Engineer: The site on this LD-carboxypeptidase from Pseudomonadota mixes aromatic rings, exposed backbone and charges of both signs, so a binder has to cover greasy surface without stranding polar groups.

The target sequence is: MQRRSFLQLGVTGALATGLPLPAFAKQGHRPRRLKPGDTVALVAPASVTYESLELQLALETLDALGLKAKVGDHVMDRFGYLAGEDQDRAADINAAFADSRIDAVFALRGGWGASRVLPYLDFDVIRKNPKILLGYSDITSLLNAVFAKTGLITFHGPNVMSRWNDFTHQGMRRVLFDARAEAYENPVIIDDDLVARDHRIQTITSGIAQGPLIGGNLTLMSALLGSPYLPSLSGAILFLEDVGEAIYRVDRMLTQLSLSGELRKVSGIVFGHFTGVEPNPGLGNFALMDILKQHCEPLGVPCYFGAMIGHIEQQSTVPIGAHARMNADKGELVLTASAVR

The starting minibinder, 93 residues long, is: MSYIERFVEDVVAELRRRLGEDDEDVAWLIGQVLIGHFYDYIRLPPPRKVLRIARENGGTSGASEEELAEVVREVARRYGADDFFFRFLRRRR

Analyst: Every structure here, and every verdict on whether binding rises, falls or holds, is computed rather than measured. Each step alters the template, meaning the best binder so far.

Engineer: Is the variant with Tyr39Glu, Ile42Val, Arg52Lys and Glu56Phe predicted to strengthen or weaken binding?

Analyst: It is predicted to weaken it greatly, with no reliable pose. In the template, binder Tyr39 lies against target Trp112 and Val243, and binder Ile42 against target His311. A carboxylate probably suits that nonpolar patch poorly, though any of the four substitutions could be responsible.

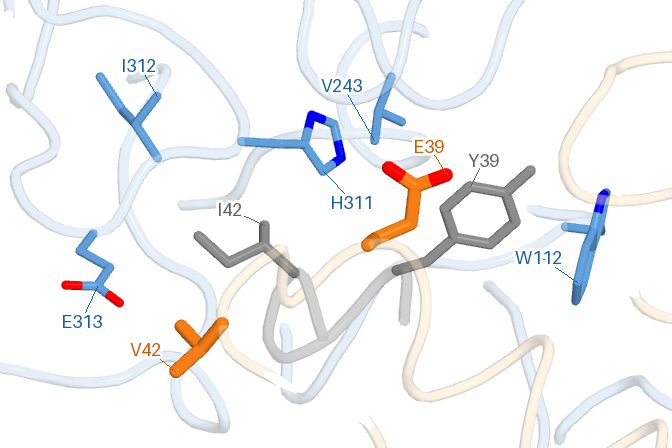
Tyr39Glu and Ile42Val on the template's pose near target Trp112, Val243 and His311, with old side chains gray, new ones orange and target residues blue. In every panel, a dashed line is a polar contact in that particular model; a bond that most other predictions lack is treated as absent in the text.

Engineer: How would Ser2Leu, Tyr39His, Arg52Phe and Phe88Ala change engagement with the target?

Analyst: Predicted engagement falls sharply, leaving the pose uncertain. Binder Ser2 hydrogen-bonds to the backbone of target Gly244, and binder Arg52 pairs with target Glu51. Neither leucine nor phenylalanine has a side chain able to keep those bonds, which may contribute.

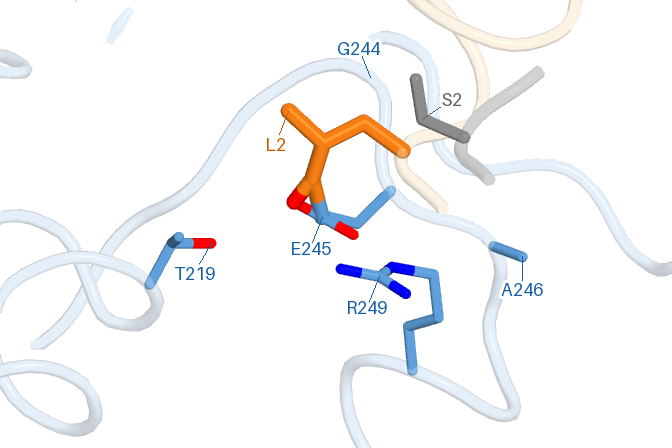
Ser2Leu beside target Gly244 and Glu245.

Engineer: Do Lys49Phe, Glu56Gln, Asp82Leu and Arg93Tyr improve binding?

Analyst: No, predicted binding is far worse, without a dependable pose. Neutralizing binder Glu56 should ease repulsion from target Glu51, but replacing binder Lys49 sacrifices a salt bridge to target Glu54, plausibly a greater cost. The other two positions have no steady contact in the template.

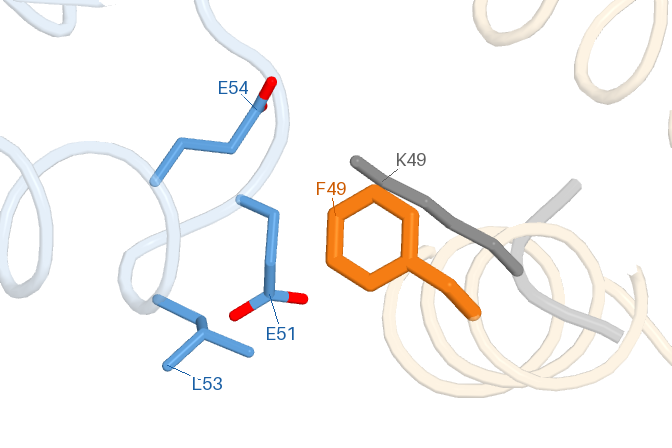
Lys49Phe near target Glu51, Leu53 and Glu54.

Engineer: Are Gln32Met, Arg43Ala, Glu56Thr and Phe88Leu expected to strengthen or weaken binding?

Analyst: They are expected to weaken it severely, and no clear pose emerges. Two like-charge pairings disappear, yet the group fails. Altering binder Gln32, which rests on target Tyr50, could matter, but the contacts don't identify a cause.

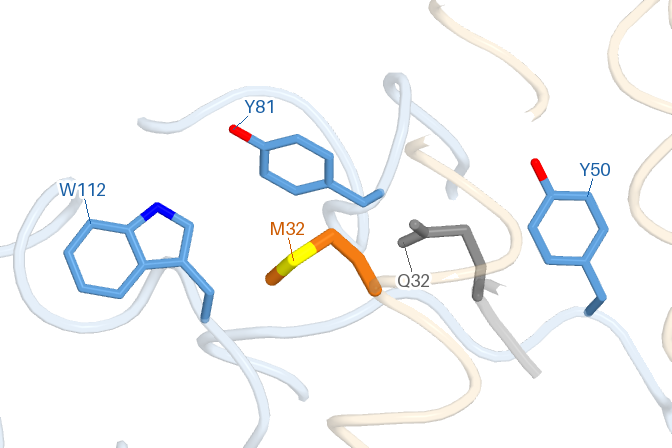
Gln32Met among target Tyr50, Tyr81 and Trp112.

Engineer: What would Tyr3Trp, Leu29Ile, Gln32His and Gly36Gln do to engagement?

Analyst: They strengthen modelled engagement, and this becomes the template. Binder Trp3 gains a hydrogen bond to the backbone of target Gly276. On the binder's second helix, Ile29 keeps contact with target Tyr50, while His32 hydrogen-bonds to that tyrosine and also meets target Tyr81 and Trp112. Binder Gln36 bonds to the backbone of target Val48, where glycine has no side chain to offer. A polar ring seems suited to the aromatic cluster, but the credit belongs to the group.

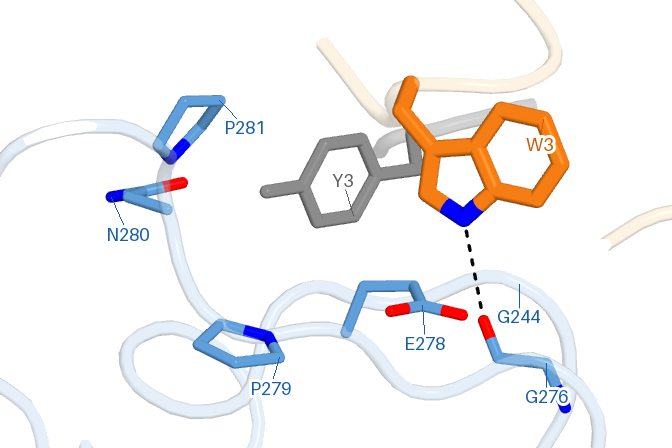
Tyr3Trp near target Gly276, Glu278 and Pro279.

Engineer: Does Tyr41Phe improve binding?

Analyst: Yes, predicted binding improves, and the substitution is kept. Binder Tyr41 touches target Arg163 and hydrogen-bonds to the backbone of target Met161. Phenylalanine gives up the bond and lies against both residues. Only the hydroxyl differs, suggesting that its bond doesn't repay the cost of taking it out of water.

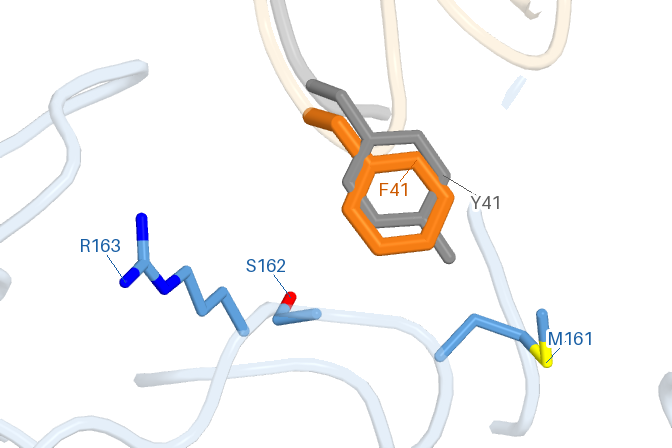
Tyr41Phe beside target Met161, Ser162 and Arg163.

Engineer: Should Trp3Tyr, Trp28Phe, Ile35Ala and Ile42Gly strengthen or weaken binding?

Analyst: They are predicted to weaken it. Binder position 3 trades its bond to target Gly276 for a backbone bond to target Gly244, and binder Gly42 loses target Thr275 and His311. Binder Phe28 and Ala35 still reach target Tyr81 and Trp112, respectively. All four side chains shrink, so less buried surface is a likely explanation.

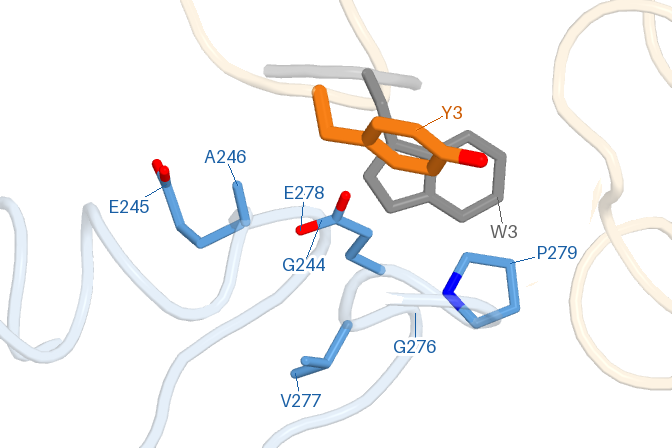
Trp3Tyr near target Gly244, Gly276 and Glu278.

Engineer: How would Arg6Lys, Ile35Met, Arg52Glu and Ile53Leu affect engagement?

Analyst: Computed engagement is much weaker, with no trustworthy pose. Arg52Glu turns a salt-bridge partner of target Glu51 into a like charge, an obvious suspect. Reshaping binder Ile53 against target Tyr50 and Glu51 could also hurt, and neither is tested alone.

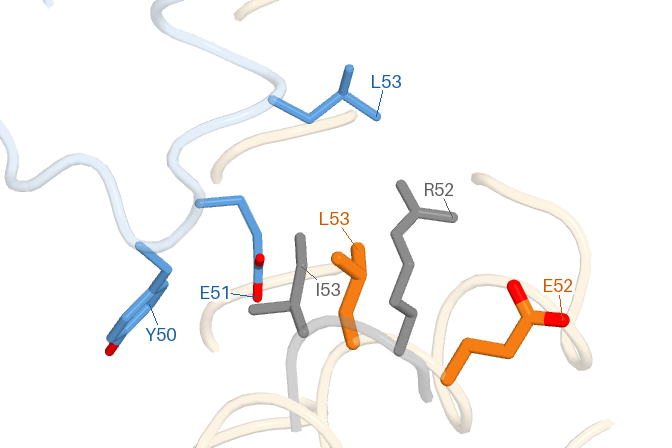
Ile53Leu and Arg52Glu near target Tyr50, Glu51 and Leu53.

Engineer: Do Phe38Val, Phe41Val, Ile42Met and Lys49His improve binding?

Analyst: No, predicted binding drops steeply and the pose is unresolved. The valines remove rings that cover target Val243, Met161 and Arg163. Histidine, shorter than lysine and mostly neutral, is probably also a poor partner for target Glu54.

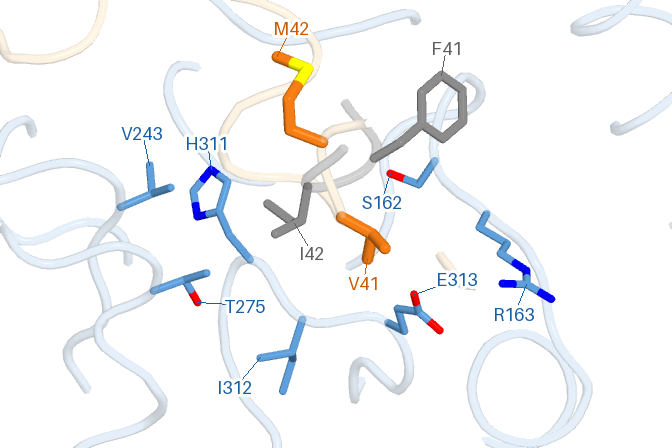
Ile42Met and Phe41Val on the template's pose near target Arg163, Thr275 and His311.

Engineer: Is the variant with Asp82Glu and Phe84Tyr predicted to bind more strongly or more weakly?

Analyst: More strongly in the prediction, so both carry forward. In this binder loop, Glu82 makes no steady contact and Tyr84 only grazes target Gly276. Elsewhere, binder Trp3 gains target Val277 and binder Phe38 gains target Gly276, while other contacts are lost. The binder may settle differently, but the contacts don't clearly explain the gain.

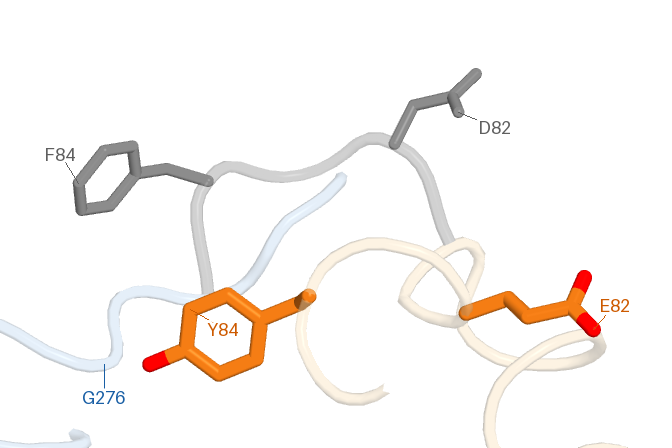
Phe84Tyr and Asp82Glu with target Gly276, the old binder overlaid on the new pose.

Engineer: How would Ser2Ala, Asp40Glu, Ile42Val and Arg43Glu change engagement?

Analyst: Predicted engagement is about unchanged, so the template stays. Binder Glu40 preserves a salt bridge to target Arg109, and binder Val42 still meets target His311. Reversing the charge at binder position 43 replaces repulsion from target Arg163 with a salt bridge but forfeits one to target Glu313, perhaps an even trade.

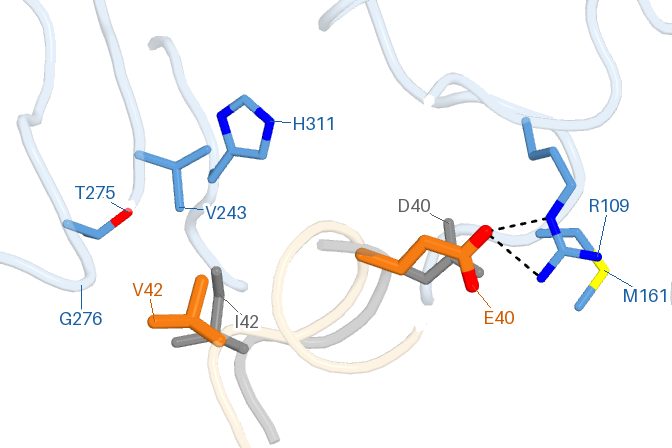
Asp40Glu and Ile42Val near target Arg109, Thr275 and His311.

Engineer: Do Ile35Met and Arg87Ala improve binding?

Analyst: No, they make predicted binding worse. Binder Met35 touches target Trp112 as isoleucine does, and binder position 87 has no steady contact either way. Methionine's flexibility might cost something, but the contacts leave the loss unexplained.

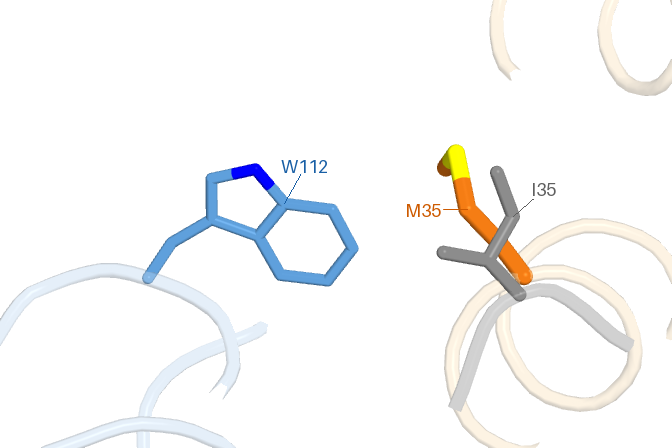
Ile35Met beside target Trp112.

Engineer: Are Ile35Gln and Asp40Glu expected to strengthen or weaken binding?

Analyst: Neither; predicted binding stays about the same, and they aren't kept. Binder Gln35 lets go of target Trp112, while binder Glu40 holds target Arg109. That suggests the contact from position 35 is dispensable.

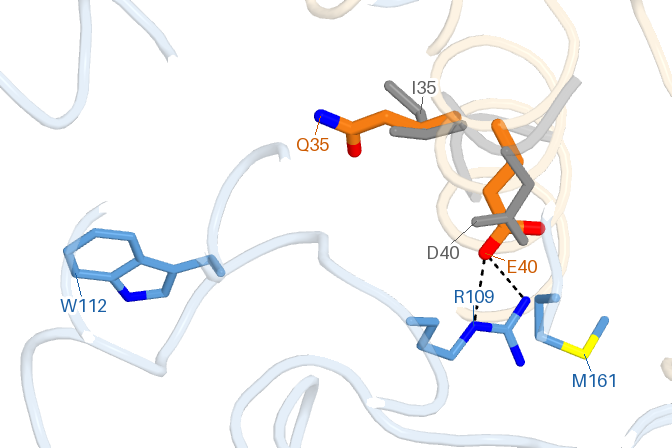
Asp40Glu and Ile35Gln near target Arg109, Trp112 and Met161.

Engineer: What would Arg43Glu alone do to engagement?

Analyst: It leaves modelled engagement essentially level, and the template stands. This binder loop residue again switches partners from target Glu313 to target Arg163, and binder Phe41 loses target Met161. The new salt bridge apparently just offsets what is given up.

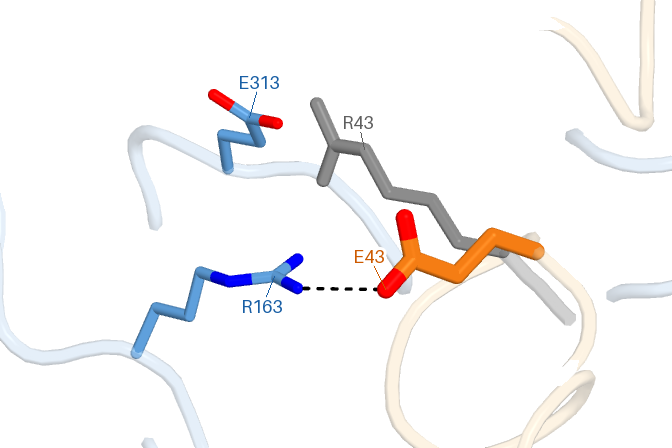
Arg43Glu with target Arg163 and Glu313.

Engineer: Do Leu19Phe, Asp40Glu, Arg43Glu and Arg92Glu improve binding?

Analyst: Yes, predicted binding improves, and all four enter the template. Binder Glu40 and Glu43 pair with target Arg109 and Arg163, and binder Ile42 gains target Thr275. Yet both glutamates also appear in neutral steps, and binder Phe19 and Glu92 make no steady contact. An effect on the fold or overall charge is possible, but the contacts don't settle it.

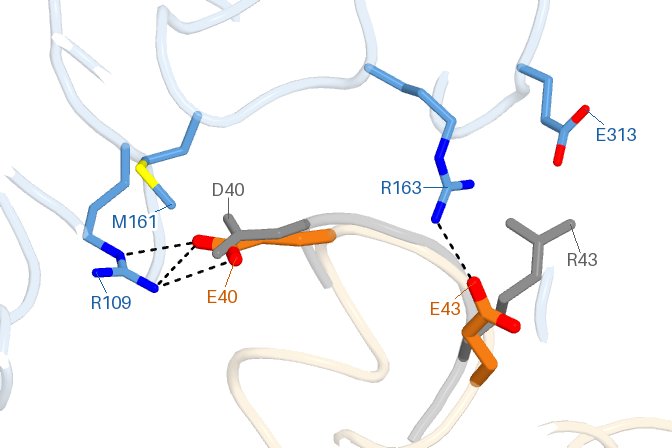
Asp40Glu and Arg43Glu near target Arg109, Arg163 and Glu313.

Engineer: Should Trp3His and Val33Trp strengthen or weaken binding?

Analyst: They are predicted to weaken it drastically, leaving no credible pose. Binder Trp3 spans the target loop from Gly276 to Pro279, and histidine would cover less of it. Binder Val33 sits against target Tyr50, where tryptophan may be too bulky. Either could account for the loss.

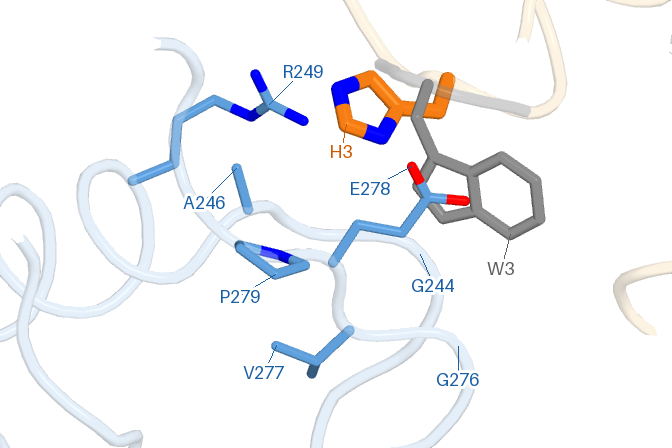
Trp3His beside target Gly276, Val277, Glu278 and Pro279.

Engineer: Which design comes out best overall?

Analyst: The template formed by adding Leu19Phe, Asp40Glu, Arg43Glu and Arg92Glu, which is predicted to bind far better than the start. It also carries Tyr3Trp, Leu29Ile, Gln32His, Gly36Gln, Tyr41Phe, Asp82Glu and Phe84Tyr.

Its sequence is: MSWIERFVEDVVAELRRRFGEDDEDVAWIIGHVLIQHFYEFIELPPPRKVLRIARENGGTSGASEEELAEVVREVARRYGAEDYFFRFLRRER

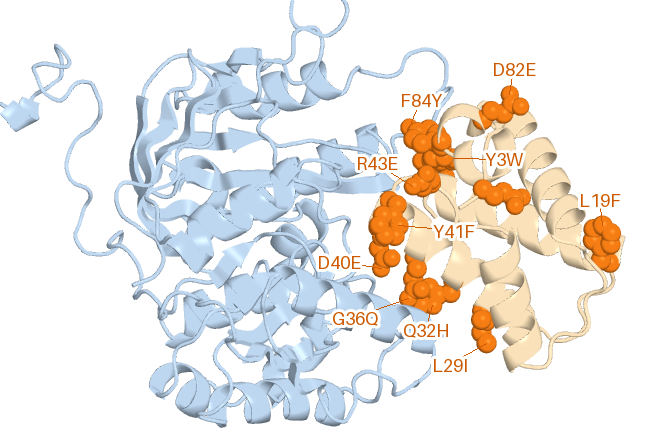
The final complex, with the target pale blue, the binder pale orange and side chains that differ from the start as orange spheres.

Engineer: What does this target want from a binder?

Analyst: The predictions favor rings against its loops, supported by hydrogen bonds to exposed backbone. Binder Trp3 and Tyr84 cover the loop around target Gly276. Binder Ile29, His32 and Val33 surround target Tyr50, with the amide of binder Gln36 bonding nearby. Phenylalanine over tyrosine at binder position 41 is the only gain traced to a single substitution.

The favored design also matches charges: binder Glu40 and Glu43 face target Arg109 and Arg163, while binder Lys49 and Arg52 face target Glu54 and Glu51. The predictions argue against losing those two basic residues, shrinking the aromatics at binder positions 3, 38, 39 and 41, stripping the side chain from 42 or adding bulk at 33, though these warnings all rest on grouped substitutions.